Designing a nanobody against the ribonuclease P protein component

The target is the ribonuclease P protein component from unclassified Nitrosomonadales.

Target sequence: MLREDGFDHVVHAENIADKYFKIFFVRNGRKNARLGIIAGKRTLPGAVQRNRVKRAIREAFRQHRIKAQQIDLVVMVRCADSTAAKSEELKTLFSRVEDRCANL

Starting nanobody, numbered sequentially rather than by an antibody scheme: QVQLVESGGGLVQAGGSLRLSCAASESISNLKEMGWFRQAPGPEREFVATINFRTGKLYYRNSVKGRFTISRDNAKNTVYLQMNNMKPEDTAVYYCAARRPSPDLEGLLFQYWGQGTQVTVSS

Predicted structure:
């Protein structure tokens, strides 16, 4: 079973986006959130840049309360000027996902 | 590098039907998923319908459920989109897309795209 197989259902579900990121999300029946990251070569040709962005996304996720929610997430990088300094944008998007899933 | 060739686009009256075909240049057994996206005037292509060949699962955009049906013919390496009860909002360029299995999550993105076929629904 490929790692992507665990996230196929997520990329066919609802999403939100800003200039830098798109987040696909769906409620799961698990104890905690799961995170997938898509940092494509067409958007970020350099492997170092892709790894830096992935690390920044994982860190923003780890620091956000969404990690404890029952939500599967896939974060897709949308543009090349996404840098490690975009942690505030990620925090905002994660909070929006949380609000959408709480239906309040 | 798989090549995808769409056919079946055209003009249809509201309430009418069209069937799109997409032929792949190789056996679809080598692909993980194929299907259709569409683009009206605007910045993004939107998901319409796909079939995952490994699981057999069909995915549909909510606005087309019950009206559109995706299917395949393995012998012809072709997928079809049967579009019934068409509405003016279905007007778009329809693109065939495909993806291969991948060990990383880049494989969740569709890598191969056709040139597109225009579908126009007149009221």
């Amino acid at each position: 079973m490929l790692r992507e197989d665990g996230f196929d259902h997520v990329v066919h579900a609802e999403n939100i986006a800003d200039k830098y990121f798109k987040i696909f999300f769906v409620r799961n029946g698990r104890k905690n959130a799961r995170l997938g990251i898509i940092a494509g070569k067409r958007t970020l040709p350099g492997a170092v840049q892709r790894n830096r962005v992935k690390r920044a996304i994982r860190e923003a996720f780890r620091q956000h309360r969404i990690k404890a929610q029952q939500i599967d997430l896939v974060v897709m990088v949308r543009c090349a000027d996404s840098t490690a300094a975009k942690s505030e944008e990620l925090k905002t998007l994660f909070s929006r996902v949380e609000d959408r899933c709480a239906n309040l | 590098q798989v090549q995808l060739v769409e056919s079946g686009g055209g003009l249809v009256q509201a309430g009418g039907s069209l069937r799109l075909s997409c032929a792949a240049s190789e056996s679809i057994s080598n692909l993980k998923e194929m299907g259709w996206f569409r683009q009206a005037p605007g910045p993004e292509r939107e998901f319409v319908a796909t079939i995952n060949f490994r699981t057999g699962k069909l995915y549909y955009r909510n606005s087309v459920k019950g009206r559109f049906t995706i299917s395949r013919d393995n012998a012809k390496n072709t997928v079809y989109l049967q579009m019934n009860n068409m509405k003016p909002e279905d007007t778009a360029v329809y693109y065939c897309a495909a993806r291969r299995p991948s060990p990383d999550l880049e494989g969740l993105l569709f890598q191969y795209w056709g040139q597109g076929t225009q579908v126009t629904v007149s009221s």

Nothing here is measured: all structures and outcomes are computed predictions.

Q: The starting nanobody is the first reference. What does Q111->K, in CDR3, do to it?

A: Predicted binding is essentially unchanged. The glutamine has no lasting contact with the target, and the lysine only grazes target R42, a residue of like charge. The replacement is not kept.

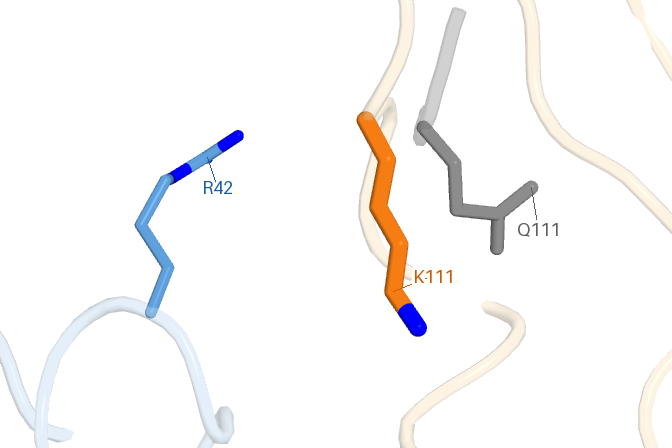
Q111->K beside target R42, with the old side chain in gray, the new one in orange and the target in blue. Dashes in these pictures mark polar contacts in a single prediction; a bond that most other predictions lack is treated as absent in the text.

Q: What happens with L108->K, also in CDR3?

A: The result is a large predicted loss. The leucine rests against target E4, F7, D8 and V11 on a helix and I38 on a strand, whereas the lysine variant cannot be placed reliably on the target. Despite the acidic neighbors, burying a charge among F7, V11 and I38 is probably too costly. The leucine stays.

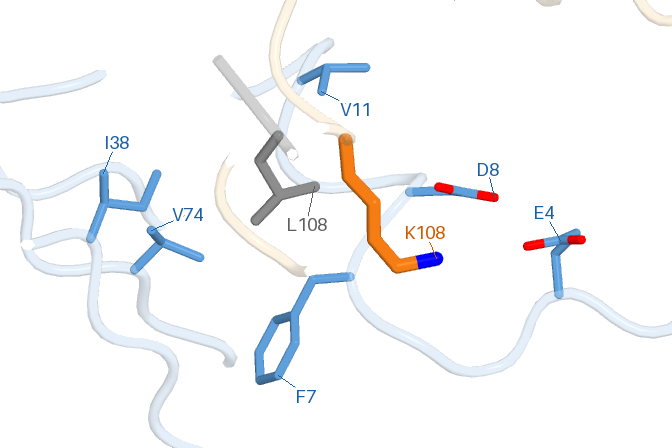
L108->K among target E4, F7, D8, V11, I38 and V74.

Q: How does the nanobody respond to E33->A in CDR1?

A: The modelled interface improves, and this becomes the reference. Alanine gives up the glutamate's hydrogen bond to target H12, and binder K32 loses its packing on E4 and its salt bridge to D8. In exchange, binder T50 settles against H12, and binder Y59 against D8 and H9. Removing a negative charge near an acidic helix may let CDR2 fit more closely.

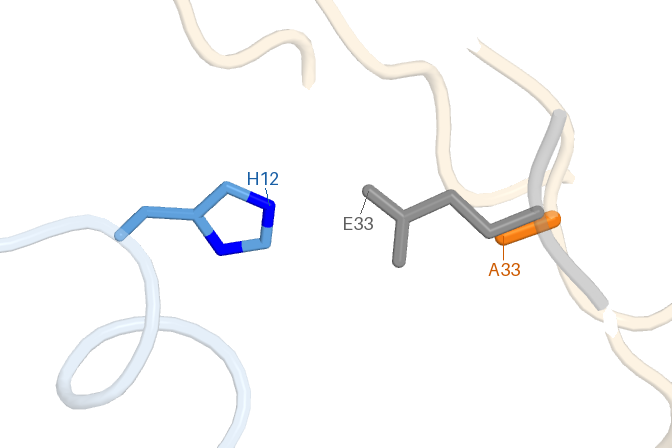
E33->A with target H12.

Q: With A33 in place, what comes of K32->R next door?

A: This round brings a predicted gain and a new reference. Lysine forms salt bridges with target E4 and D5; arginine pairs only with E4 but also lies against it. Elsewhere, binder R54 gains packing on target L2, while a backbone hydrogen bond between binder S102 and E4 disappears. Arginine's broad, flat tip may help by supplying both charge and contact surface.

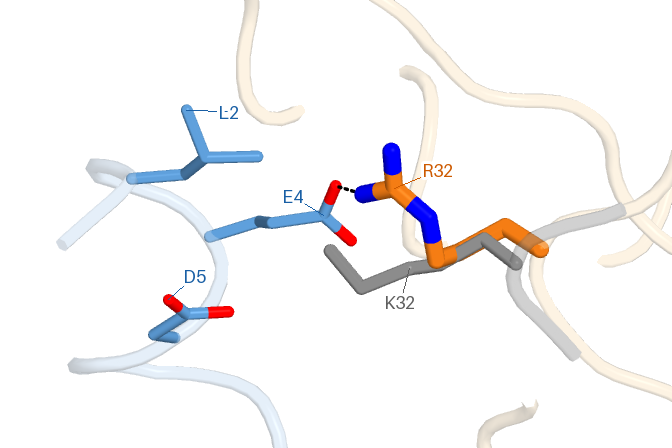
K32->R with target L2, E4 and D5.

Q: What is the effect of N52->V in CDR2?

A: The variant is expected to be a much weaker binder and is set aside. Asparagine hydrogen-bonds to target D8, which the nonpolar valine merely brushes. Other contacts shift too: binder R32 gains salt bridges to D5 and D8, while binder R99 loses its bridge to E4. The likely lesson is that D8 needs a polar partner here, and that new charge pairs elsewhere do not compensate.

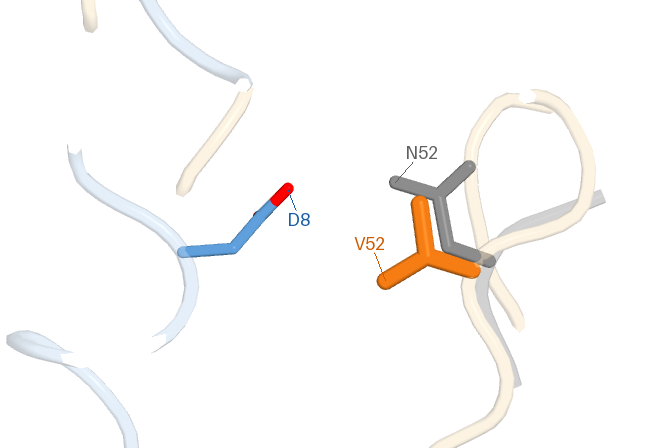
N52->V with target D8.

Q: What about I28->L in CDR1?

A: The prediction hardly moves, so the reference stands. Neither side chain holds a contact with the target, which probably explains why the two isomers are interchangeable.

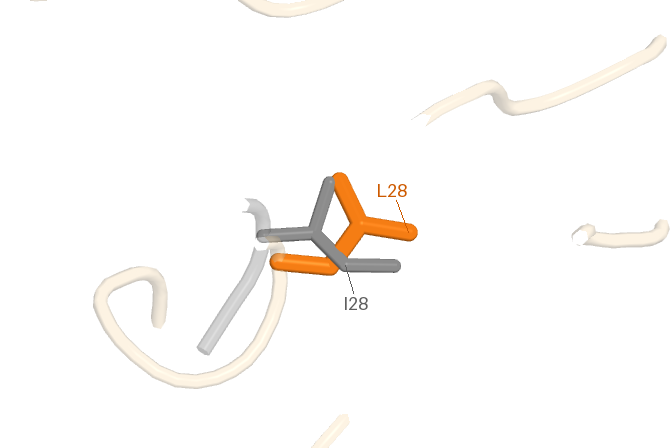
I28->L, with no target residue near enough to show.

Q: How does L108->F fare in CDR3?

A: This design is expected to be a stronger binder and takes over as the reference. Phenylalanine touches the same target residues as leucine: E4, F7, D8, V11 and I38. Binder Y59 also gains a hydrogen bond to D8. The larger ring plausibly fills the mostly hydrophobic space between helix and strand more completely.

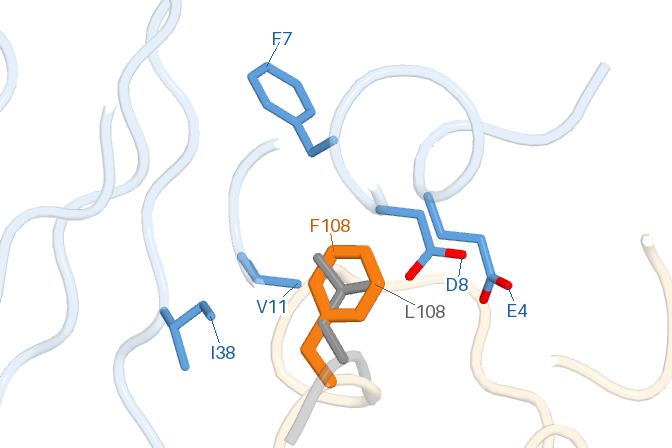
L108->F among target E4, F7, D8, V11 and I38.

Q: The reference now carries R32, A33 and F108. What does Q111->D do in CDR3?

A: Modelled binding stays level, and the replacement is dropped. Aspartate forms a salt bridge with target R42, where glutamine has no stable partner. The pair may only repay the cost of taking both charges partly out of water. With lysine also neutral in effect, charge seems to matter little here.

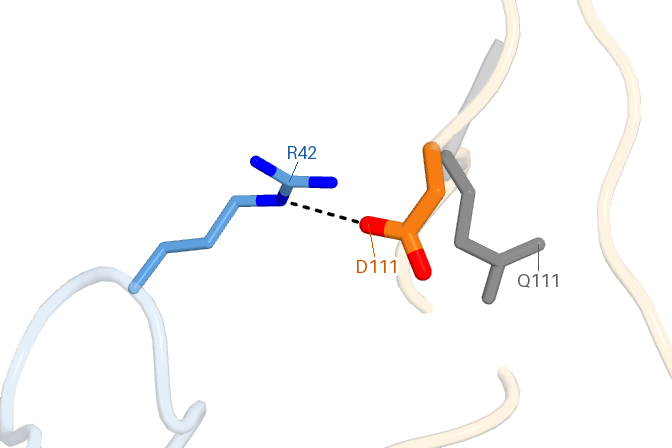
Q111->D with target R42.

Q: What follows from Y59->Q in CDR2?

A: The modelled interface deteriorates sharply. Tyrosine hydrogen-bonds to target D8 and lies across D8, H9 and H12, but with glutamine no dependable binding arrangement emerges. Glutamine can make hydrogen bonds too, so the missing ring is the likelier cause. Y59 remains.

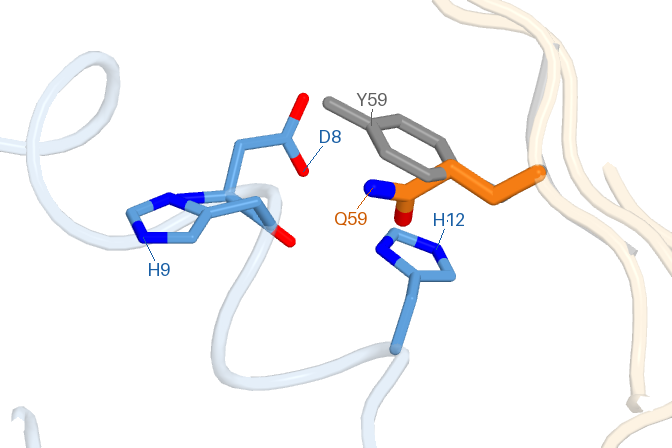
Y59->Q, overlaid on the earlier design's pose, with target D8, H9 and H12.

Q: Back in CDR1, how does R32->T compare with the reference?

A: It gives a large predicted loss and is discarded. Arginine both leans on target E4 and pairs with its charge, while threonine scarcely reaches it. A short, neutral side chain apparently does neither job.

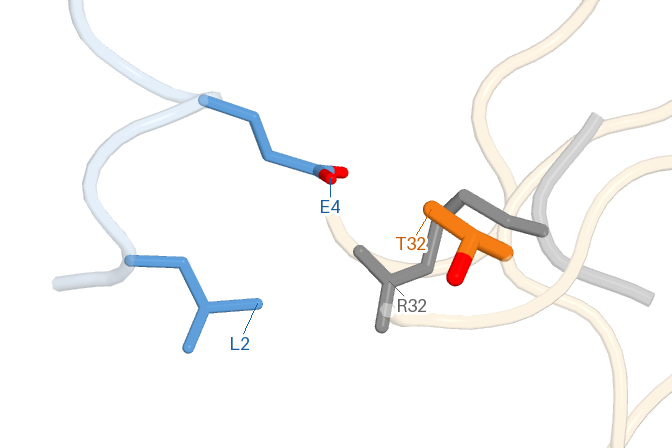
R32->T with target L2 and E4.

Q: What does Y59->F mean for CDR2?

A: Predicted binding is about the same, and the reference keeps its tyrosine. Phenylalanine lacks the hydrogen bond to target D8 but still covers D8, H9 and H12. Since only the hydroxyl is removed, this round suggests that the ring does most of the work.

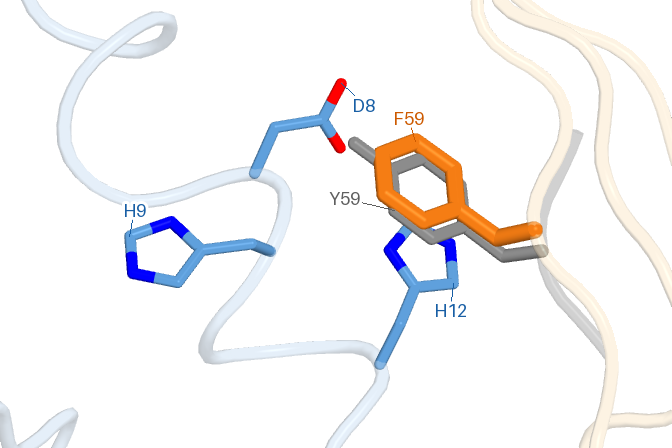
Y59->F with target D8, H9 and H12.

Q: Where does F108->I, in CDR3, leave the design?

A: A much weaker binder is expected, so F108 stays. Isoleucine keeps the contacts with target E4, F7, D8 and V11 but loses I38. Binder L105 picks up target I37 and I38, while binder E106 shifts onto G40 and lets go of A39 and K54. Hydrophobicity alone seems insufficient: leucine and phenylalanine both span helix and strand, and isoleucine, which branches closer to the backbone, may lack the shape to do so.

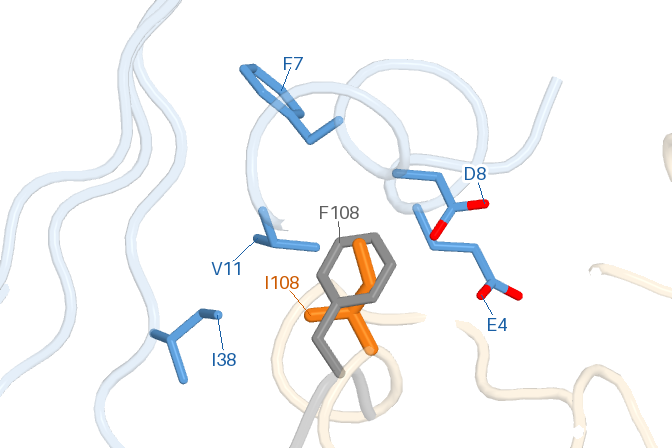
F108->I among target E4, F7, D8, V11 and I38.

Q: How does Y59->R play out in CDR2?

A: The predicted loss is large, and the reference holds. In place of tyrosine's contacts with target D8, H9 and H12, there is no trustworthy model of the complex to inspect. Arginine could in principle pair with D8, but a flexible, charged chain appears to be no substitute for an aromatic ring.

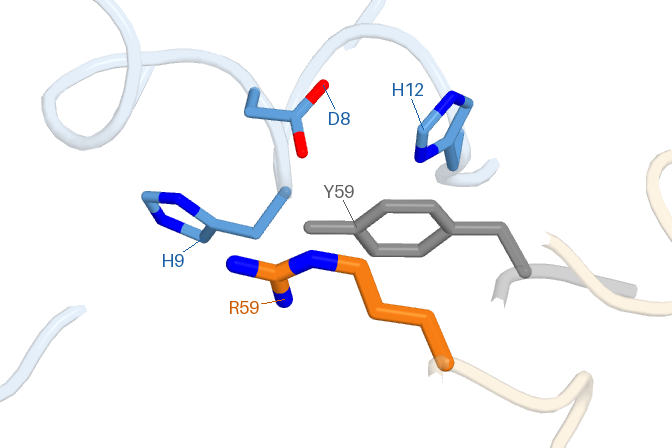
Y59->R with target D8, H9 and H12.

Q: What happens with R32->V in CDR1?

A: The modelled interface deteriorates badly, and valine is not adopted. Arginine's packing and salt bridge with target E4 vanish, with no stable contact in their place. Binder E106 also loses its packing on target I38 and its hydrogen bond to the A39 backbone. Like threonine, valine probably lacks both the reach and the charge.

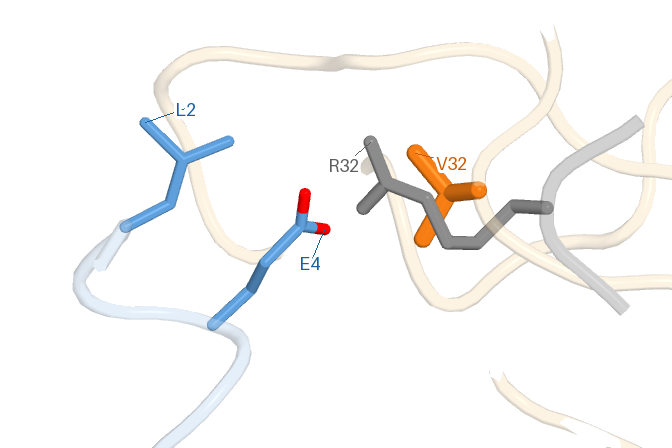
R32->V with target L2 and E4.

Q: And R32->F at the same position?

A: This variant is expected to bind far more weakly, so R32 is retained. Phenylalanine does reach the target, resting on L2 and E4, but cannot form arginine's salt bridge. Taken with lysine, threonine and valine, it points to positive charge as the main requirement, with packing as a bonus.

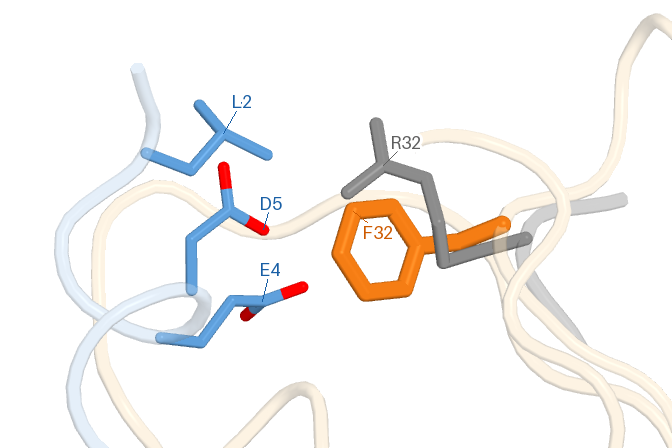
R32->F with target L2, E4 and D5.

Q: What is the result of F110->G in CDR3?

A: It is a predicted loss, and F110 stays. The phenylalanine only skims target R42, and glycine makes no lasting contact. Binder R54 comes off target L2, while binder R32 gains a salt bridge to D5. These contacts do not clearly explain the outcome; glycine may make the loop too flexible.

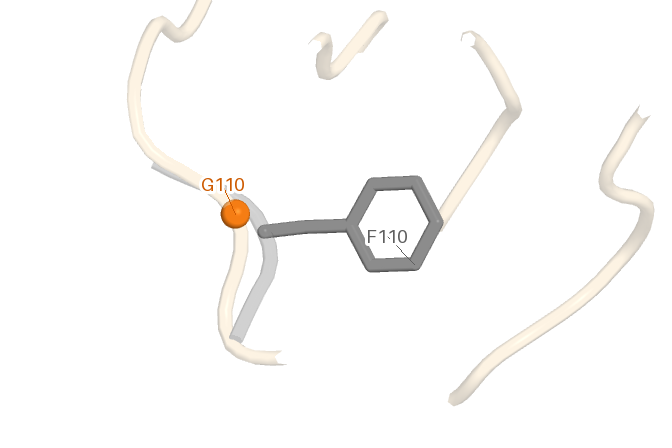
F110->G, with no target residue close enough to draw.

The best design overall combines K32->R, E33->A and L108->F. It shows a large predicted gain over the start, and its interface is modelled with confidence.

Final sequence: QVQLVESGGGLVQAGGSLRLSCAASESISNLRAMGWFRQAPGPEREFVATINFRTGKLYYRNSVKGRFTISRDNAKNTVYLQMNNMKPEDTAVYYCAARRPSPDLEGFLFQYWGQGTQVTVSS

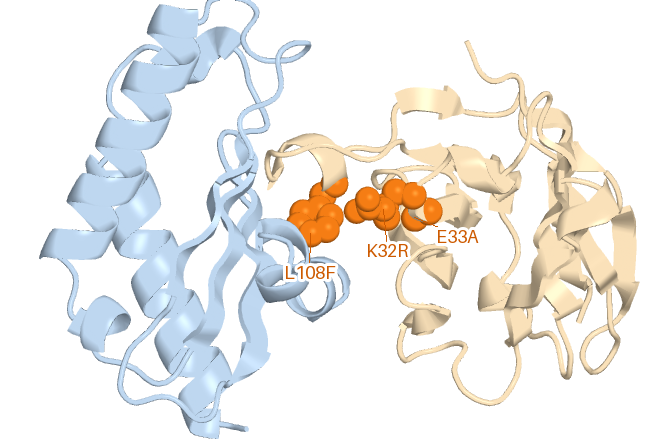
The whole final complex, with the target in pale blue, the binder in pale orange and the side chains from K32->R, E33->A and L108->F as orange spheres.

The predictions favor a binder that grips the target helix from E4 to H12 and reaches across to I38. Binder position 108 does best with phenylalanine spanning helix and strand. Position 59 calls for an aromatic ring over target D8, H9 and H12, position 32 for a long, positive side chain at target E4, and position 52 for a hydrogen-bonding partner to target D8. At position 33, small, neutral alanine is preferred to glutamate.

Other modelled contacts, untested by replacement, surround this core. Binder R54 and R99 pair with the helix's acids, E44 and E106 with basic target residues, and F47, T50, L105 and L109 add packing.

The predictions argue against lysine or isoleucine at binder position 108, and against losing the ring at 59, the charge at 32 or the hydrogen bond at 52. Glycine at 110 is also disfavored, while the replacements tried at 28 and 111 make little difference.